Student: The target is a bacterial DUF488 domain-containing protein.

Target sequence: MQRLLCTIGFAGKTAEEFFALLRGAGVQQLIDVRQNRGGQLSGFAKHPDLSFFLRAVEKIEYAHEPLLAPPPELLKSYRKGKDWPAYEAAFLKEMKQREVPEKVDTASWAAKVALLCSEPGPEKCHRRLVADLLADHWRARGDVVEVRHLVSQSDGKARSGGKKARLSHDQAVDH

Starting minibinder: SLEELSDEELREIMKRLERAMEEVRQRPSDPEDAEDRRGYYRILRSLYRKAKRILQERRRAAQ

The two are predicted to dock like this:
Amino acid sequence: MQRLLCTIGFAGKTAEEFFALLRGAGVQQLIDVRQNRGGQLSGFAKHPDLSFFLRAVEKIEYAHEPLLAPPPELLKSYRKGKDWPAYEAAFLKEMKQREVPEKVDTASWAAKVALLCSEPGPEKCHRRLVADLLADHWRARGDVVEVRHLVSQSDGKARSGGKKARLSHDQAVDH
Amino acid sequence: SLEELSDEELREIMKRLERAMEEVRQRPSDPEDAEDRRGYYRILRSLYRKAKRILQERRRAAQ
């Protein structure tokens, strides 16, 4: 099977950029890999409205895949310590313990999907780790897989290139 | 895309976007969810503004 596996995040993008990236890649289905925190209503209210707009505006299907989300404790620890190598190791260990990706029903997924998270880029986001796991899994089964991290032009500092985060004094995170 | 929708469809989407944005504004603050909340709200607002602009441009073109 031929597959396109994209990743994308909300942060740092206008809606036009976000949808243009999905449209330009021909994404058919968005797989939300964010942790669903708190009660049903907070996560549920976000996801149903997003699903409606994706279908109505771009004809993109939406699904939430909690098996691919980080454990709450790991994400909380990373937000405090900002230790990416430790986060990466623990996340991959958790995915192995969950038997991911084997236990995820990816056979029901469209050929062109995008993994959705909040972070602007893939470099320090579990979506990149999940993308690598899925690509390896599908290739081992004979699929041809392209991995593509969708980033905006305004996010300019390529994932591998410019490491100077911002010369902007902008320590004020956009809240 | 929004440009392919009828005026009626755009108005219906705008009404739903208004309700979704108001719901987000009324939620209790949660620092652990702030980035997701802000990103989601930004997308809703951008879609709303774009739909409104399309309707305004169509109205002008019809005059």

Binding effects here are judged from predicted structures of the complex, so both structures and outcomes are computed, not measured.

Is R16->A bad news for predicted binding?

Tutor: Yes, predicted binding suffers. R16, in the binder's first helix, lies against the target's F52 and F53. Alanine probably cannot reach across those rings, and the mutant has no reliable pose.

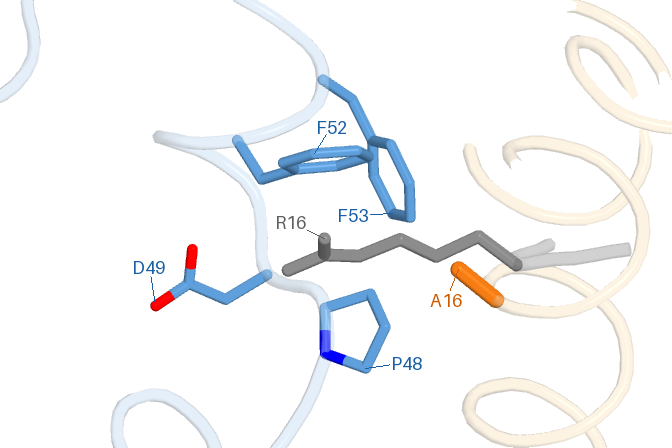
R16->A near target P48, D49, F52 and F53, with the old side chain gray, the new one orange and target residues blue. These views use one predicted model apiece and draw its polar contacts as dashes; the discussion ignores those that don't recur across predictions.

Student: How does L5->Y compare with the parent sequence in predicted affinity?

Tutor: It falls short. This loop leucine only grazes target A56, and with tyrosine the docking becomes uncertain. So faint a contact doesn't explain the loss.

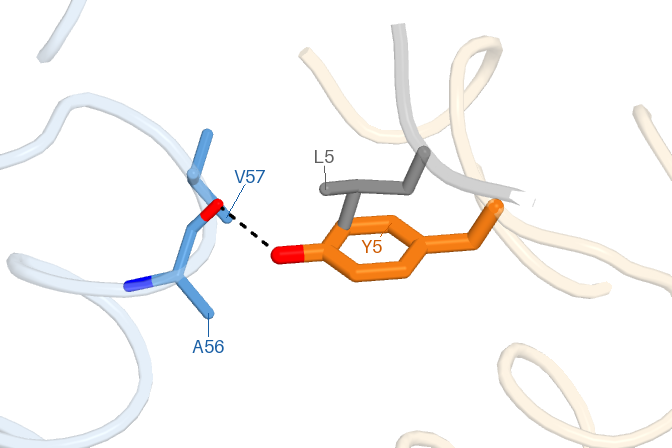
L5->Y near target A56 and V57.

Student: Good or bad for binding: L17->F?

Tutor: Bad, by prediction. L17, in the first helix, rests on target F53. Phenylalanine is also hydrophobic, but no dependable pose emerges, perhaps because its rigid ring fits poorly.

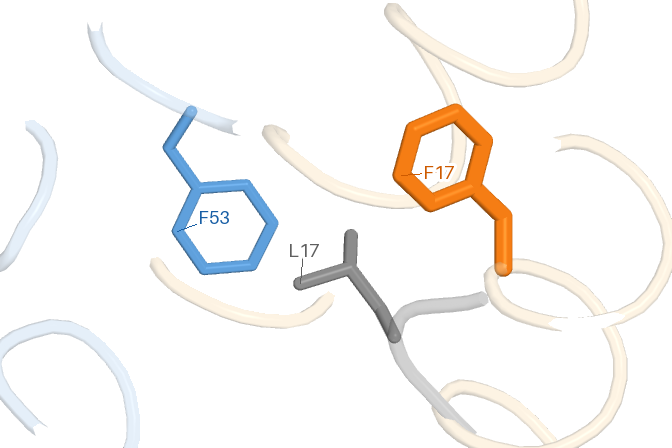
L17->F near target F53.

Student: Does the mutant with L17->M, R37->I and I43->T outperform the parent sequence?

Tutor: No, it is predicted to underperform, with no clear placement. Binder L17 touches target F53, while in the second helix I43 touches target F10 and R37 has no steady partner. Polar threonine may suit F10 poorly, but any of the three could be responsible.

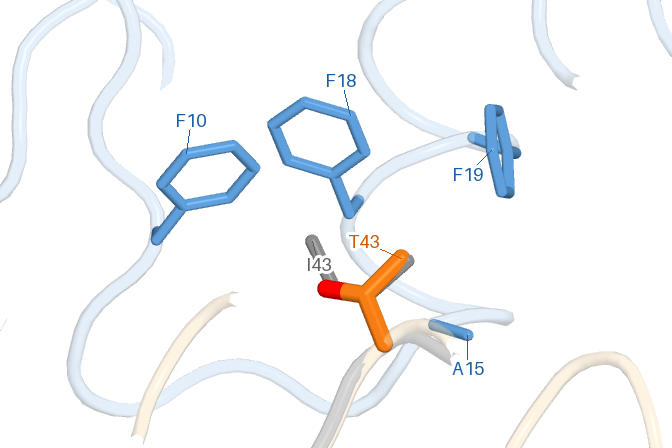
I43->T overlaid on the parent pose, near target F10, A15, F18 and F19.

Student: Can you tell me whether L47->I with K50->E improves affinity?

Tutor: Predicted affinity drops, and the pose is unreliable. In the second helix, L47 sits against target A15 and F19, and K50 brushes target E16. Isoleucine branches closer to the backbone, while glutamate could repel E16. Either might matter.

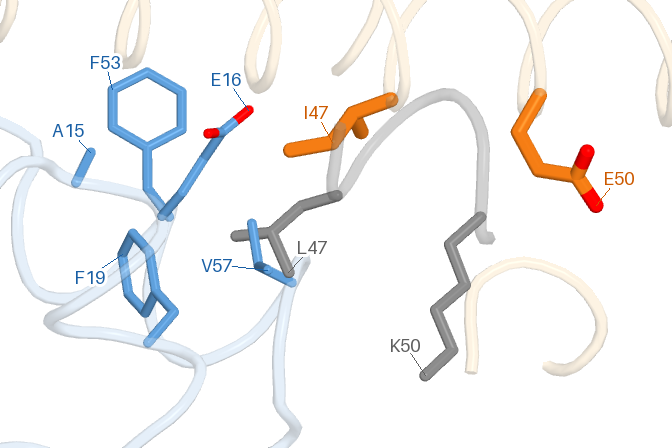
L47->I and K50->E near target A15, E16, F19, F53 and V57.

Student: Is R27->M bad news?

Tutor: Yes, modelled binding suffers. R27, in the loop between the helices, lies near the target's positive K46. Removing that repulsion sounds helpful, yet the docking turns uncertain, which the contacts don't explain.

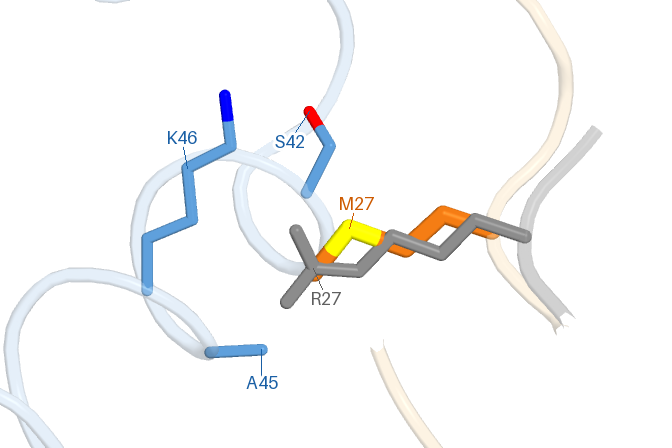
R27->M overlaid on the parent pose, near target S42, A45 and K46.

Student: How does D36->V compare with the parent sequence?

Tutor: It falls short in predicted affinity. D36, in the second helix, lightly touches target R34, K46 and S118. Valine gives no convincing pose, plausibly because this positive, polar patch prefers an acid.

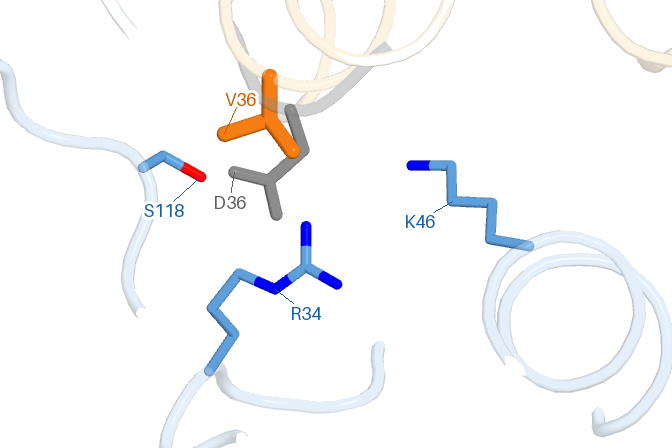
D36->V overlaid on the parent pose, near target R34, K46 and S118.

Student: Good or bad: L47->V with K50->N?

Tutor: Bad for predicted binding, with no settled pose. Valine may fall short of target A15 and F19, which leucine reaches, and asparagine gives up the positive charge near target E16. Their effects can't be separated.

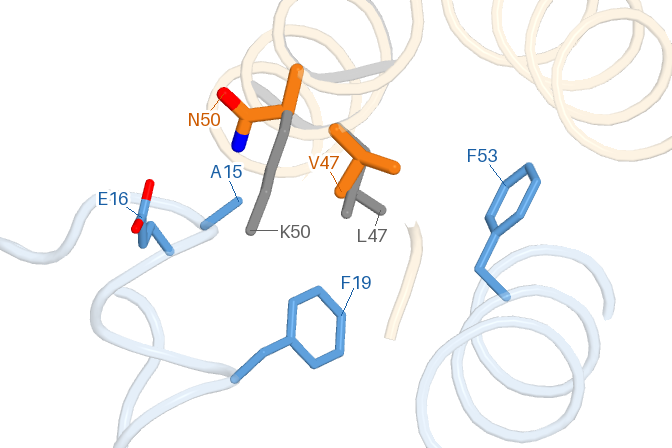
L47->V and K50->N near target A15, E16, F19 and F53.

Student: Is it correct that A20->G with D33->W outperforms the parent sequence?

Tutor: No, it is expected to bind worse, and its placement is uncertain. Binder A20 only skims target D49, but glycine may loosen the first helix. In the loop, tryptophan cannot make D33's salt bridge with target K46.

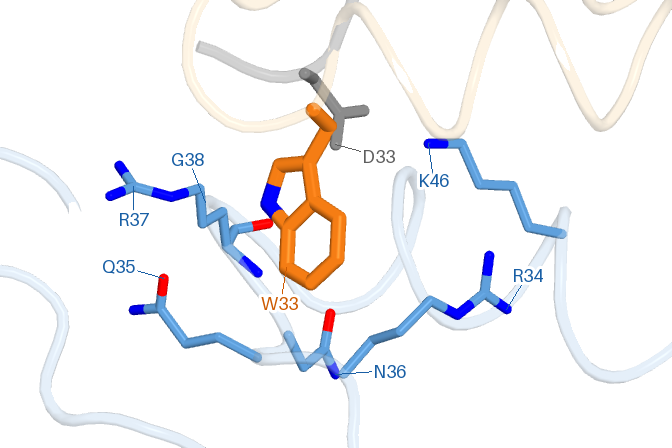
D33->W near target R34, Q35, N36, R37, G38 and K46.

Student: Does E23->A with E32->D improve affinity?

Tutor: Yes, predicted affinity improves greatly. Position 23, in the first helix, has no steady contact either way. In the loop, E32 forms salt bridges with target R37 and K76. The shorter D32 instead bridges to R79 and rests against K76, keeping a backbone hydrogen bond to R79.

Binder D36 and Y40 also settle against target R34 and F10 respectively, though binder E35 nears the like-charged target E119. The loop may seat better, but neither mutation is tested alone. This becomes the parent sequence.

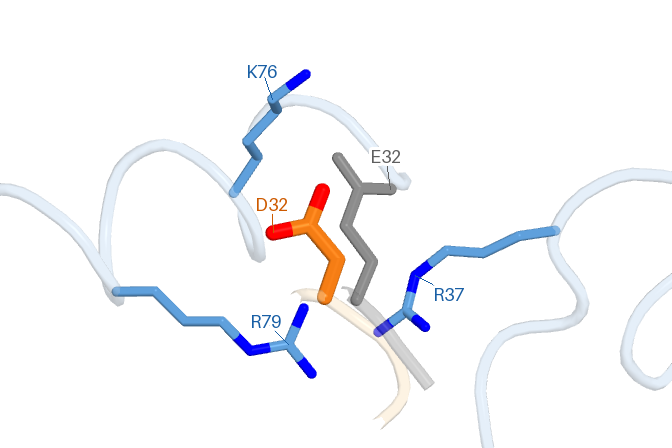
E32->D near target R37, K76 and R79.

Student: Is R16->A bad news in this background?

Tutor: Yes, predicted binding suffers badly, and no reliable pose remains. Here R16 forms a salt bridge with target D49 besides covering F52 and F53. Alanine offers neither the charge nor the reach.

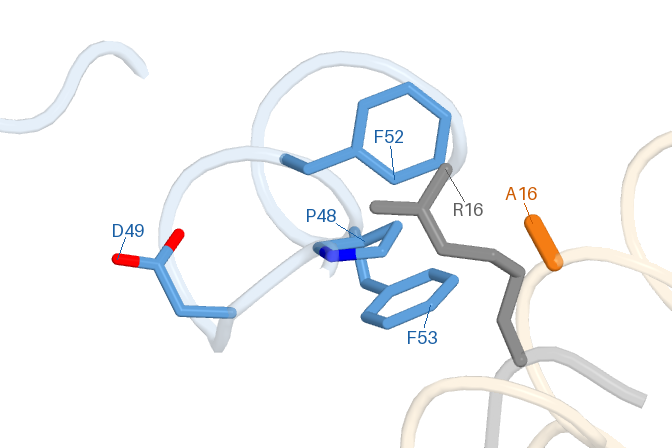
R16->A near target P48, D49, F52 and F53.

Student: How does E35->D compare with the parent sequence?

Tutor: It falls short in computed affinity. E35, in the second helix, touches target A11 and lies near E119. Aspartate has no steady contact. Losing A11 may outweigh both the relief from repulsion and new contacts of binder I13 with target A56 and binder D33 with target R37.

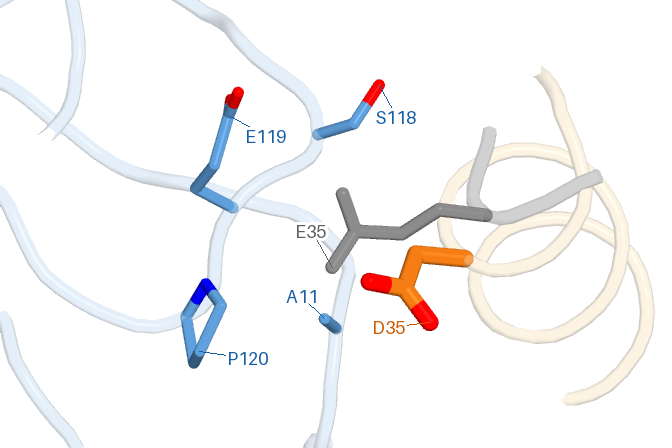
E35->D near target A11, S118, E119 and P120.

Student: Good or bad: K50->W?

Tutor: Good for predicted binding. Where lysine hardly reaches target E16, tryptophan lies against both A15 and E16, so its broad ring probably covers this surface better. Binder E4 gains a salt bridge with target R23, and binder I13 and S46 gain contact with target A56 and A15 respectively, although E35 leaves target A11. The parent sequence now includes W50.

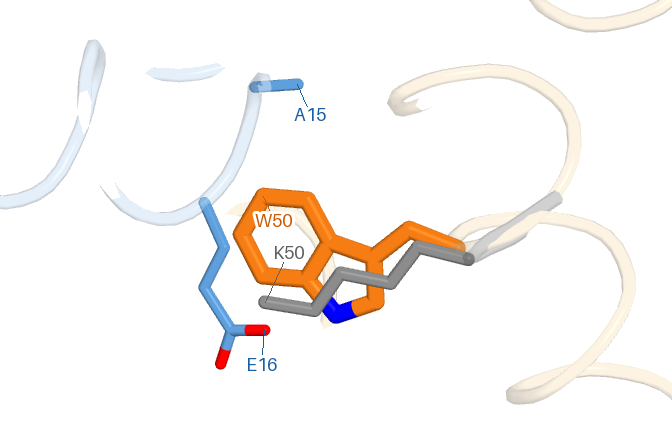
K50->W near target A15 and E16.

Student: Does R16->A with L47->Y outperform the parent sequence?

Tutor: No, its predicted binding is far worse. Y47 keeps leucine's current target partners, A15, F19, F53 and V57. A16 touches target P48 and F53 but loses D49, F52 and the hydrogen bond to P48's backbone. The binder shifts, and its E4, I13 and D36 lose contacts, while Y40 meets target Q40. Since R16->A hurts alone, tyrosine isn't necessarily at fault.

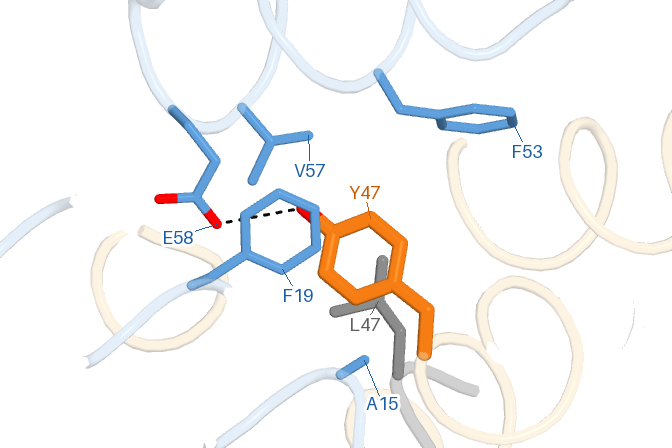
L47->Y near target A15, F19, F53, V57 and E58.

Student: Do E4->D, S46->L and L47->M together improve affinity?

Tutor: No, predicted affinity drops sharply, with no trustworthy pose. Near the binder's N-terminus, aspartate may be too short for E4's bridge to target R23. In the second helix, S46 nestles against target T14 and A15 and hydrogen-bonds to A15's backbone, which leucine's side chain cannot do. Methionine may also disturb L47's hydrophobic fit. No single cause is isolated.

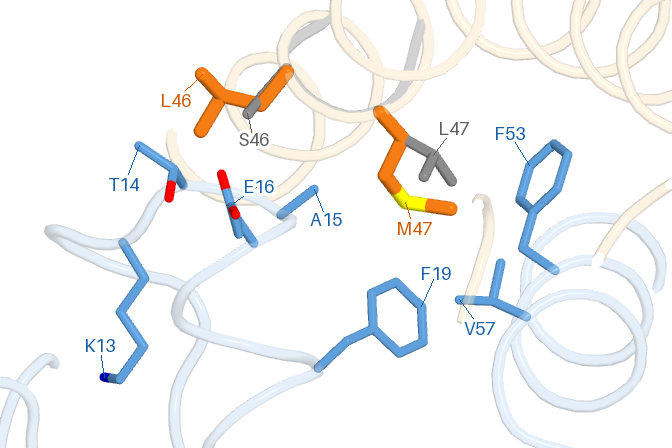
L47->M and S46->L overlaid on the parent pose, near target K13, T14, A15, E16, F19, F53 and V57.

Student: Is combining R27->E, D36->E and I43->L bad news?

Tutor: No, good news: predicted binding rises. D36 has a salt bridge with target R34 and a hydrogen bond to S118. The longer E36 gives up that hydrogen bond but still touches S118 and bridges to R34, K46 and R79.

Position 27 goes from grazing target Q40 and K46 to grazing H47. L43 keeps target F10, A15 and F18 but leaves K13. Binder D32 and D33 gain salt bridges with target K76 and R79 respectively. Better charge pairing is a plausible cause, though the three mutations share the credit. All are kept.

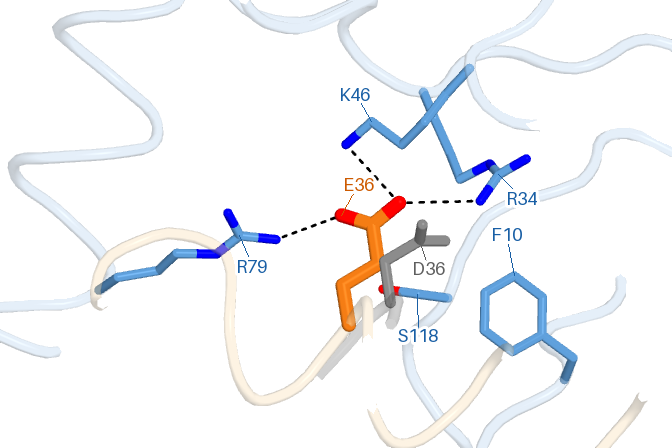
D36->E near target F10, R34, K46, R79 and S118.

Student: Which design comes out best overall?

Tutor: This last mutant, carrying E23->A, R27->E, E32->D, D36->E, I43->L and K50->W. It has a confidently modelled interface and is predicted to bind far better than the start.

Final sequence: SLEELSDEELREIMKRLERAMEAVRQEPSDPDDAEERRGYYRLLRSLYRWAKRILQERRRAAQ

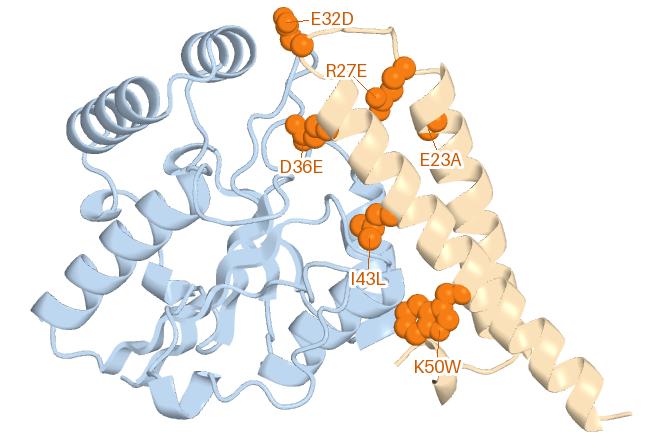
The final complex, with the target pale blue, the binder pale orange and side chains that differ from the start as orange spheres.

Student: What does this target want from a binder?

Tutor: The predictions favor hydrophobic packing alongside charge pairing. Binder L17, Y40, L43, L44 and L47 supply nonpolar or aromatic side chains to a surface formed by target F10, A15, F18, F19 and F53. Position 16 favors arginine, which covers target F52 and F53 while pairing with D49. Acids at binder 32, 33 and 36 meet the target's positive R34, K46, K76 and R79. Beside target A15, position 50 favors a broad tryptophan, and a small serine at 46 supplies a hydrogen bond to the target backbone.

The predictions argue against trimming binder R16, shortening E35, or placing valine at 36, phenylalanine at 17, tyrosine at 5 or methionine at 27. Keeping D33, S46 and L47 also looks prudent, although their replacements appear only alongside other mutations.